The starting design was a nanobody directed at CheW, a coupling protein of bacterial chemotaxis from Gammaproteobacteria. Its three CDR loops sat across a surface of strands beside a short helix. Every structure and binding outcome described here was computed, not measured.

Target sequence: MDIQALAKDIPAEGEYSLEGIDFITSGKQYLTFLLGDEQYAVDILCVEEIRSWEQPTVIPNAPKYVKGVINMRGIIVPIIDLRLKFKVCDAIYNEFTVVIVLTVELDEHTRTIGFVVDAVSDVLNAEDNEIKKSPYFGGCVPQAYIDGLINVGTKVVTLLNVETLQLIEKHKVD

Starting nanobody: QVQLQESGGGLVQAGGSLRLSCAASGNSVALLQAGWYRQAPGKEREFVAAIYVRGRTEYADSVKGRFTISRDNAKNTVYLQMNSLKPEDTAVYYCASLILRYWGQGTQVTVSS

Co-folded model of the target and the binder:
């Protein structure tokens, strides 16, 4: 039996079908996550995949926040622990630990990097005017990584710049 | 507390169609990345379909072209449209959160010849 003949009336499936695409009503959507007790967010359109923690292939002599690499469908993806990179909290690796894989187009090529976080929390809808641009949000996270702050109830969510996150460069914090 | 509840299973004749639903409660991210798996009696649980955060889909070869996974985020629900059903599709179908890594209770699909 020719399966292709039987499938002629079945809709073609792609990365973005009407039924497979989230309906964005207003503003932008962000995936929120935890580093310790603090909430962070990234543009959900940059989220390629969310995976559970599994020990990646270790890179000898790499910085502690570089946990290694994985092979994701033929692409070598570095795994960066944001808790260690930002020095926000202790890094515990267990069955609840999550890797958020982000992909962006940068300088005419695609960059894909996985970021270890404590948990994924929510999908946040926010308009541009709800994002506060503060030059004084210093904490442990360098200002270059921060696009702004979003107030959600009594909590503050730190919006991270995904393009800056994709640059694995030495950054002097002095 | 997150709960996944499958529905839409039942008895159908070969060549027929069914639509399975999986509703999540208590969590907004559980079904952003979701899958359907099935287990026939005496066999190992096997992959059927998955939908990822950006809407990319994957299917087992045995169902490709006949089954369609989809998601309605407003209803926090994932669907499996099953067309051209065959007796070998008979199984308990499980919804899974691929982010939170747990299963629903399953729904029985029985395809008679």
């Amino acid at each position: 039996m020719d399966i292709q003949a039987l499938a002629k009336d079945i809709p073609a499936e792609g990365e973005y079908s009407l039924e497979g695409i989230d309906f964005i009503t207003s503003g932008k959507q962000y995936l929120t996550f935890l580093l310790g007790d603090e909430q962070y967010a990234v543009d959900i359109l940059c989220v390629e995949e969310i995976r559970s923690w599994e020990q990646p292939t270790v890179i000898p002599n790499a910085p502690k926040y570089v946990k290694g690499v994985i092979n994701m469908r033929g692409i070598i993806v570095p795994i960066i622990d944001l808790r260690l990179k930002f020095k926000v909290c202790d890094a515990i690796y267990n069955e609840f630990t999550v890797v958020i894989v982000l992909t962006v187009e940068l300088d005419e090529h695609t960059r894909t990097i996985g970021f270890v976080v404590d948990a994924v929390s929510d999908v946040l809808n926010a308009e541009d005017n709800e994002i506060k641009k503060s030059p004084y949000f210093g904490g442990c996270v360098p200002q270059a990584y921060i696009d702004g702050l979003i107030n959600v109830g009594t909590k503050v969510v730190t919006l991270l710049n995904v393009e800056t996150l994709q640059l694995i460069e030495k950054h002097k914090v002095d | 507390q997150v709960q996944l509840q499958e529905s839409g299973g039942g008895l159908v004749q070969a060549g027929g169609s069914l639509r399975l639903s999986c509703a999540a409660s208590g969590n907004s991210v559980a079904l952003l990345q979701a899958g359907w798996y099935r287990q026939a009696p005496g066999k190992e649980r096997e992959f059927v379909a998955a939908i990822y955060v950006r809407g990319r889909t994957e299917y087992a070869d045995s169902v490709k072209g006949r089954f369609t996974i989809s998601r309605d985020n407003a209803k926090n629900t994932v669907y499996l449209q099953m067309n051209s059903l065959k007796p070998e599709d008979t199984a308990v179908y499980y919804c899974a959160s691929l982010i939170l890594r747990y299963w629903g209770q399953g729904t029985q699909v029985t395809v008679s010849s």

Residues are numbered sequentially along each chain, not by an antibody scheme. CDR1 lay against the target's Val120, Asp122 and Val123 and reached across to Ile50. CDR2 covered the stretch from Ile44 to Ile50, including the acidic Glu48 and Glu49. CDR3 touched Ile50 and Ser52, while the framework met Asp22. Each candidate was made from the best design so far, called the parent, and compared with it. All mutations were in the binder.

Gln33 to Phe, in CDR1, was predicted to weaken binding greatly. The glutamine had rested on the target's Ile50 and hydrogen-bonded to its backbone. A phenyl ring cannot make that bond and needs more room, either of which could explain why the candidate had no reliable pose.

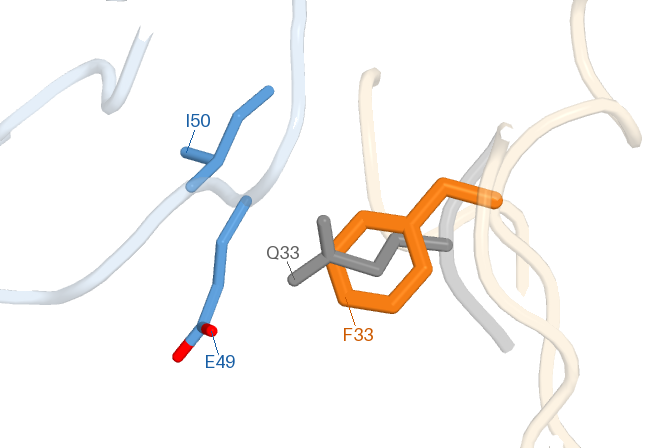
Gln33 to Phe near the target's Glu49 and Ile50, with the old side chain in gray, the new in orange and target residues in blue. Here and below, any dashes link polar atoms that lie close in one sampled model; only those that persist from model to model count as bonds in the text.

With Leu32 to Phe in CDR1 and Leu98 to Phe in CDR3, computed binding fell sharply. Leu32 had leaned on the target's Val123, whereas Leu98 only grazed Ile50. The complex could no longer be modelled with confidence. The rings may have been too bulky, though their effects could not be separated.

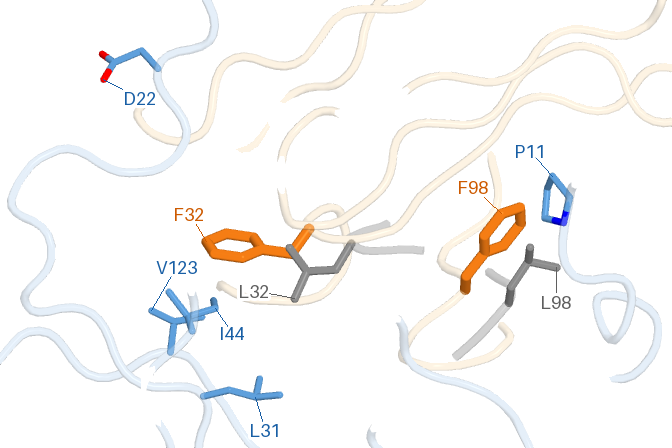
Leu32 to Phe and Leu98 to Phe, with target residues including Leu31, Ile44 and Val123.

Val53 to Glu in CDR2, together with Arg101 to Leu in CDR3, gave a far poorer predicted binder. Val53 had nestled among the target's Ile44, Val47 and Ile50, and Arg101 had lain against Ser52. No dependable pose emerged. Burying a carboxylate among hydrocarbon side chains is costly, but losing the arginine may also have mattered.

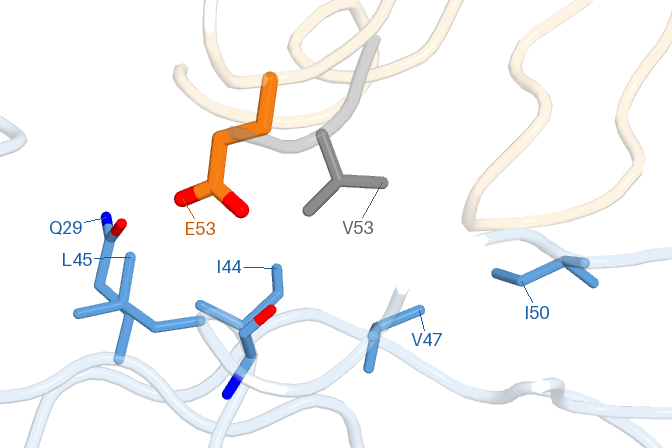
Val53 to Glu beside the target's Ile44, Leu45, Val47 and Ile50.

Pairing Leu32 to Ile with Val53 to Glu was expected to hurt badly. The parent's contacts with the target's Val123 and the patch around Val47 gave way to an uncertain pose. Glu53 was common to this candidate and the previous one, which made it the likelier cause, although it was never tested alone.

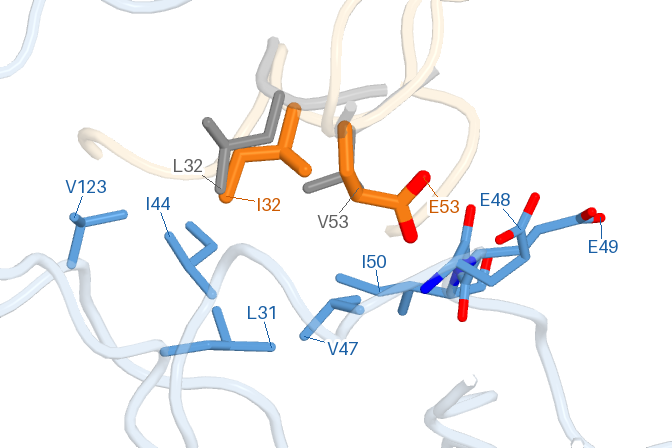
Val53 to Glu and Leu32 to Ile, laid onto the parent's pose near the target's Ile44, Val47, Ile50 and Val123.

Ser28 to Arg, in CDR1, left computed binding about level. A hydrogen bond to the target's Asp122 became a salt bridge, and the binder shifted. Ion pairs at a protein surface compete with water and often add little. The starting design remained the parent.

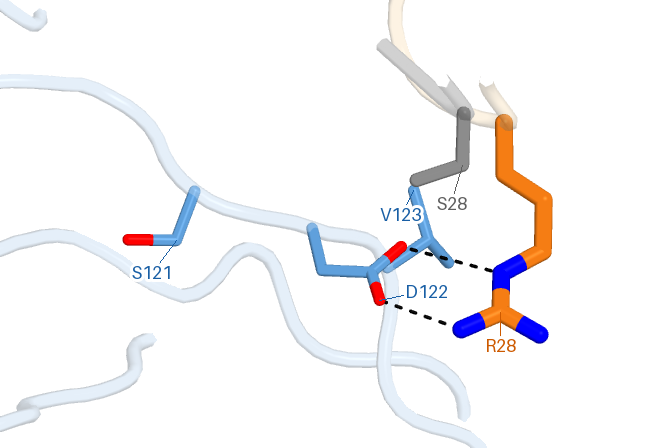
Ser28 to Arg beside the target's Ser121, Asp122 and Val123.

The modelled interface deteriorated severely with Val29 to Asn in CDR1 and Ile99 to Leu in CDR3. Val29 had touched the target's Val120 and Asp122, but the asparagine met Val123 instead, and Ser28 lost its bond to Asp122. Leu99 kept the contact with Ile50. The disturbance seemed centred on CDR1, though either mutation could have moved the binder.

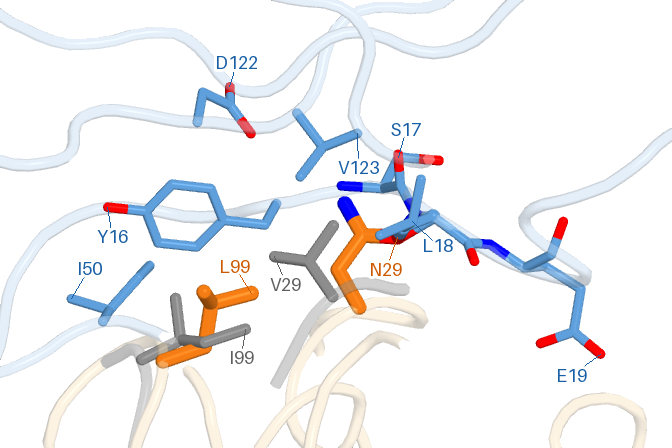
Val29 to Asn and Ile99 to Leu, with the parent laid onto the new pose near the target's Ile50, Asp122 and Val123.

Arg56 to Asn, in CDR2, made a much poorer predicted binder. Despite lying near the target's positive Arg73, Arg56 had formed a salt bridge with Glu49. The short, neutral asparagine held no lasting contact, and the binder's Tyr52 also left Glu49. A new salt bridge from Arg101 to the target's Glu54 evidently did not compensate.

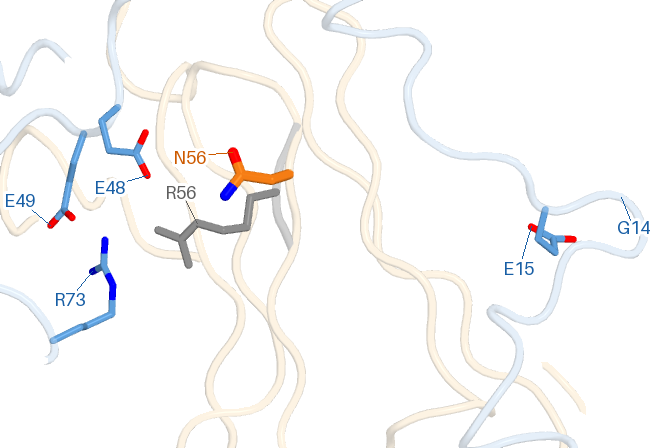
Arg56 to Asn with the target's Glu48, Glu49 and Arg73.

Computed binding went up with Ser28 to Phe in CDR1 and Arg54 to Lys in CDR2. Phe28 bonded to the target's Asp122 through its own backbone, replacing the serine's hydrogen bond, and packed against Val123. Lys54 kept the arginine's bond to the Leu45 backbone and its contact with Val47, but rested on Glu48 without a salt bridge. In the shifted pose, the binder's Leu32 took over the Ile44 contact from Val53. The added nonpolar packing was a plausible benefit, but neither mutation was isolated. Both were carried forward in the new parent.

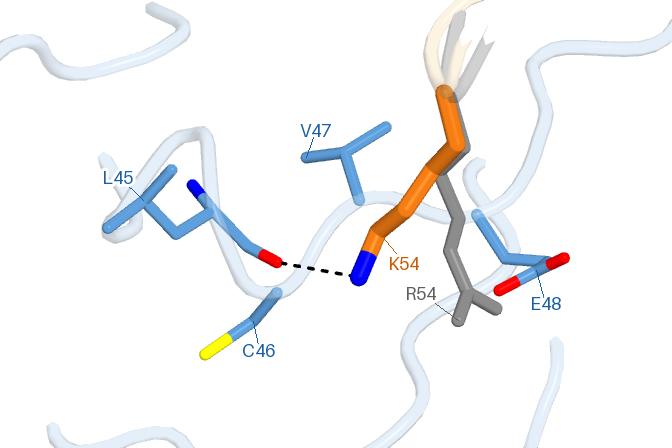
Arg54 to Lys, with the parent laid onto the new pose beside the target's Leu45, Cys46, Val47 and Glu48.

Gln33 to Glu was predicted to weaken binding. The glutamate kept the contacts with the target's Glu49 and Ile50, including the backbone hydrogen bond, while the binder's Leu32 slipped off Val123. Since the two side chains are nearly identical in shape, the negative charge beside Glu49 was the probable cost.

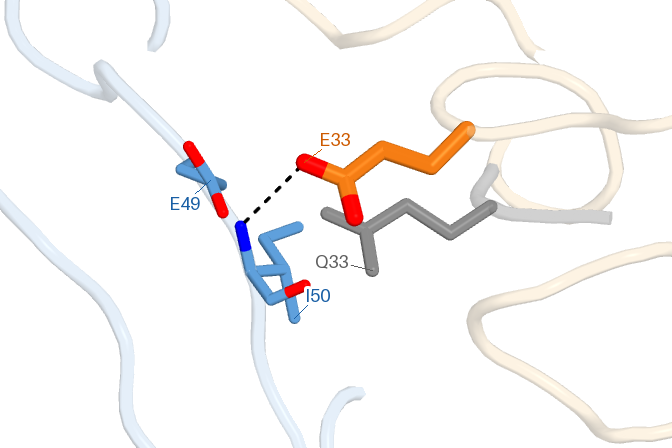
Gln33 to Glu next to the target's Glu49 and Ile50.

Leu100 to Phe, in CDR3, lowered computed binding. The leucine had made no persistent target contact, and the ring merely brushed Val120. Meanwhile the binder moved, Phe28 lost its backbone bond to the target's Asp122, and Leu32 left Ile44. One marginal contact apparently came at the price of two established ones.

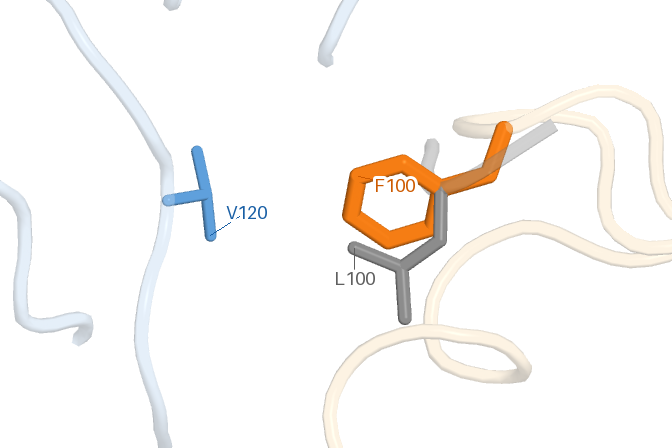
Leu100 to Phe near the target's Val120.

Phe28 to Tyr with Val29 to Leu, both in CDR1, was expected to hurt. Tyr28 only skimmed the target's Ile21 and Asp122, giving up the backbone bond and the packing on Val123. Leu29 added Val123 to the valine's contacts, but Leu32 lost Ile44. The extra bulk of either residue may have displaced the loop.

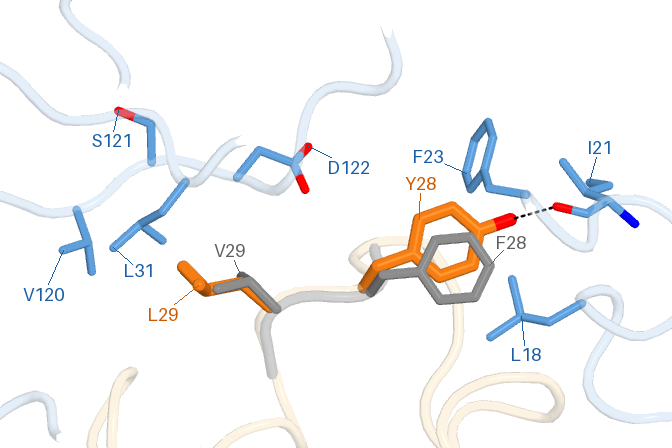
Val29 to Leu and Phe28 to Tyr, with the parent laid onto the new pose near the target's Ile21, Val120 and Asp122.

For Tyr52 to Gly, in CDR2, computed binding dropped steeply. The tyrosine had lain against the target's Glu49, and without it no trustworthy pose was found. Glycine removes that packing surface and makes the backbone more flexible, so it may also have loosened CDR2.

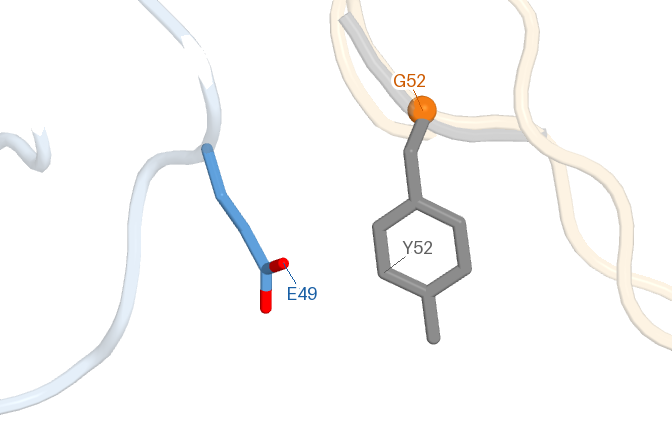
Tyr52 to Gly, laid onto the parent's pose beside the target's Glu49.

Gln33 to Thr was predicted to weaken binding drastically. The glutamine's contacts with the target's Glu49 and Ile50 were replaced by no convincing pose. Threonine can form hydrogen bonds, but this short, branched side chain probably could not present its hydroxyl to the Ile50 backbone. Polarity alone was not enough.

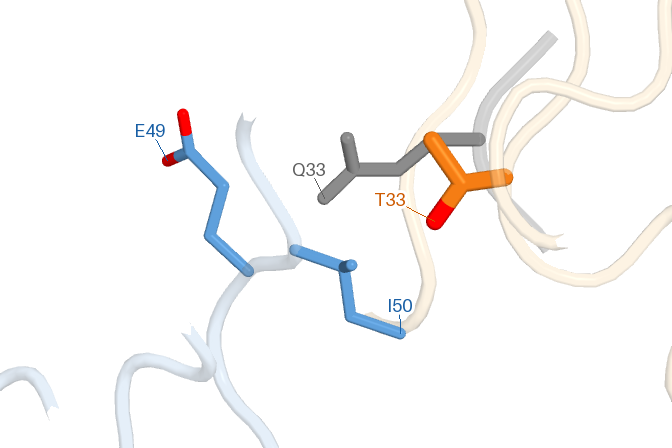
Gln33 to Thr by the target's Glu49 and Ile50.

Val29 to Ala produced a better predicted binder. The alanine stayed on the target's Asp122 and let go of Val120. As the pose adjusted, the binder's Asn27 gained a hydrogen bond to the backbone of Ser121, although Leu32 left Val123 and Lys54 left Val47. The smaller side chain may have let CDR1 settle against the strand, consistent with the earlier results for asparagine and leucine. This candidate became the parent.

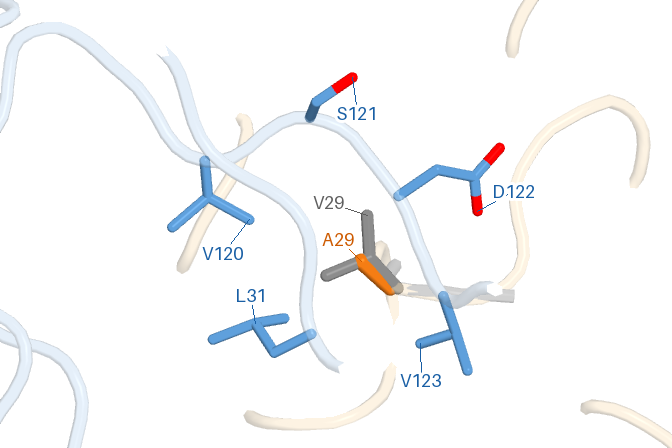
Val29 to Ala with the target's Leu31, Val120, Ser121, Asp122 and Val123.

Ala29 to Ile combined with Val53 to Leu sent computed binding far down. Ile29 reached the target's Val123 as well as Asp122, and Leu53 touched Val47 and Ile50 as the valine had. However, Asn27 lost its bond to Ser121 and Leu32 came off Ile44. This fitted the idea of limited room at position 29, though Leu53 could have contributed.

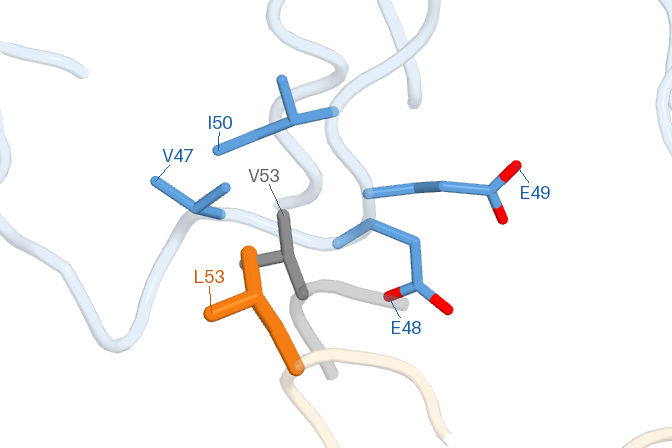
Val53 to Leu beside the target's Val47, Glu48, Glu49 and Ile50.

Gln33 to Asp with Ile99 to Tyr was expected to hurt greatly. Asp33 preserved the bond to the target's Ile50 backbone but put a negative charge close to Glu49. Tyr99 added Arg51 to the isoleucine's contacts with Ile50 and Val120. Lys54 gained a salt bridge to Glu48 and contact with Val47, and Leu32 reached Ile50, yet Val53 left Ile50 and Arg101 lost a bond to the Glu95 backbone. Repulsion would agree with the Glu33 result, but the tyrosine's share was unknown.

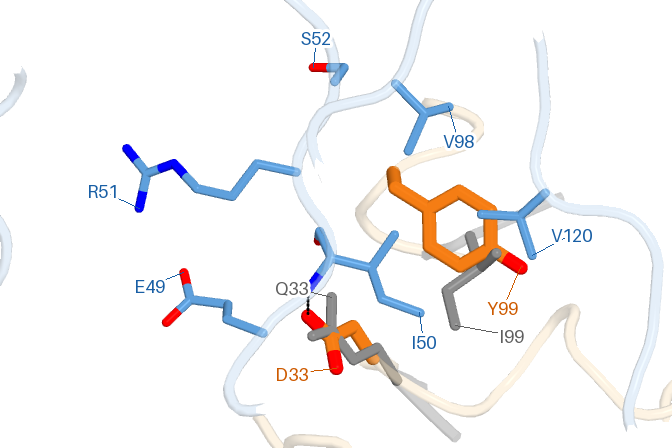
Ile99 to Tyr and Gln33 to Asp, with target residues including Glu49, Ile50, Arg51 and Val120.

On its own, Leu32 to Phe made the modelled interface deteriorate sharply. The ring met the target's Ile44 just as the leucine had. In the altered pose, Ala29 gained Val123 and Gln33 gained Glu49, while Val53 lost Ile50. These modest changes did not explain so large a drop, though the ring may have fitted poorly.

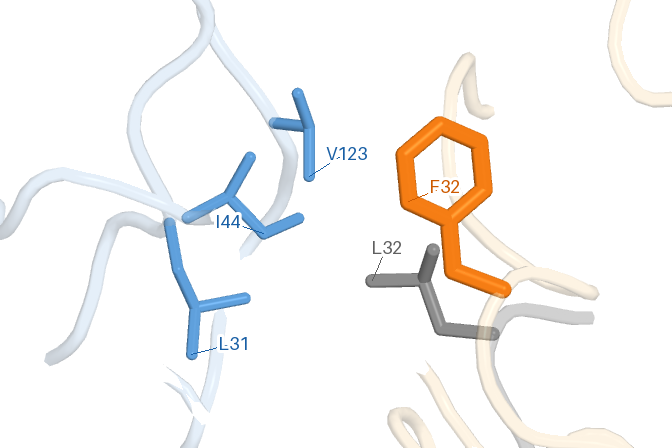
Leu32 to Phe among the target's Leu31, Ile44 and Val123.

Arg56 to Glu was predicted to weaken binding severely. The salt bridge to the target's Glu49 disappeared, and the glutamate hardly reached Arg73, against which the arginine had packed. Together with the asparagine result, this suggested that pairing with Glu49 mattered more than relieving repulsion from Arg73.

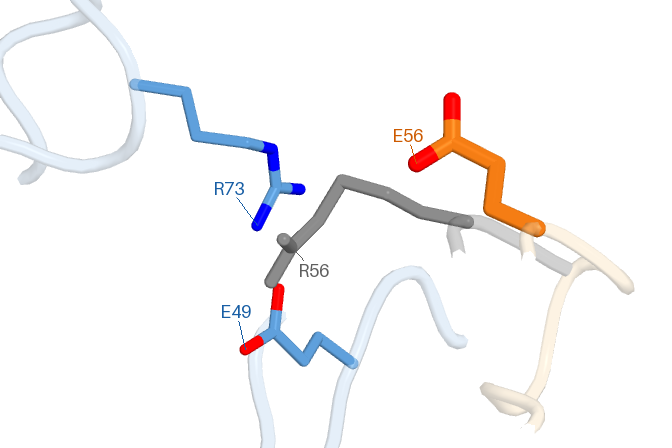
Arg56 to Glu with the target's Glu49 and Arg73.

The best design overall carried Ser28 to Phe, Val29 to Ala and Arg54 to Lys. It was a far better predicted binder than the starting nanobody, and its interface was modelled with confidence.

Final nanobody: QVQLQESGGGLVQAGGSLRLSCAASGNFAALLQAGWYRQAPGKEREFVAAIYVKGRTEYADSVKGRFTISRDNAKNTVYLQMNSLKPEDTAVYYCASLILRYWGQGTQVTVSS

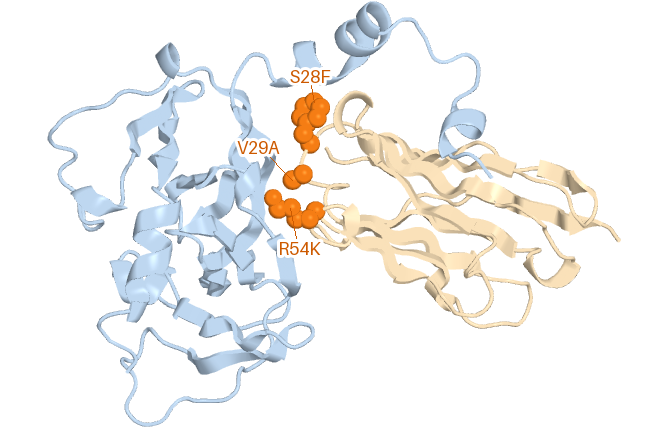
The whole final complex, with the target in pale blue, the binder in pale orange and side chains that differ from the start as orange spheres.

For this face of CheW, the predictions favored a binder that satisfied exposed backbone groups and covered the neighbouring nonpolar side chains without crowding them. Along the target's Ser121 to Val123, that meant a small residue at binder position 29, with Asn27 bonding to the backbone. Phe28 on Val123 was favored jointly with Lys54, which bonded to the Leu45 backbone. The target's Ile44, Val47, Ile50 and Val120 were covered by the aliphatic Leu32, Val53 and Ile99. Around Glu49 and Ile50, the predictions favored the long, neutral amide of Gln33, the ring of Tyr52 and the positive charge of Arg56.

They disfavored acids at positions 33 and 56, phenylalanine or threonine at 33, phenylalanine at 32 or 100, and glycine at 52. Less certainly, since these came only in pairs of mutations, they argued against glutamate at 53 and residues larger than valine at 29.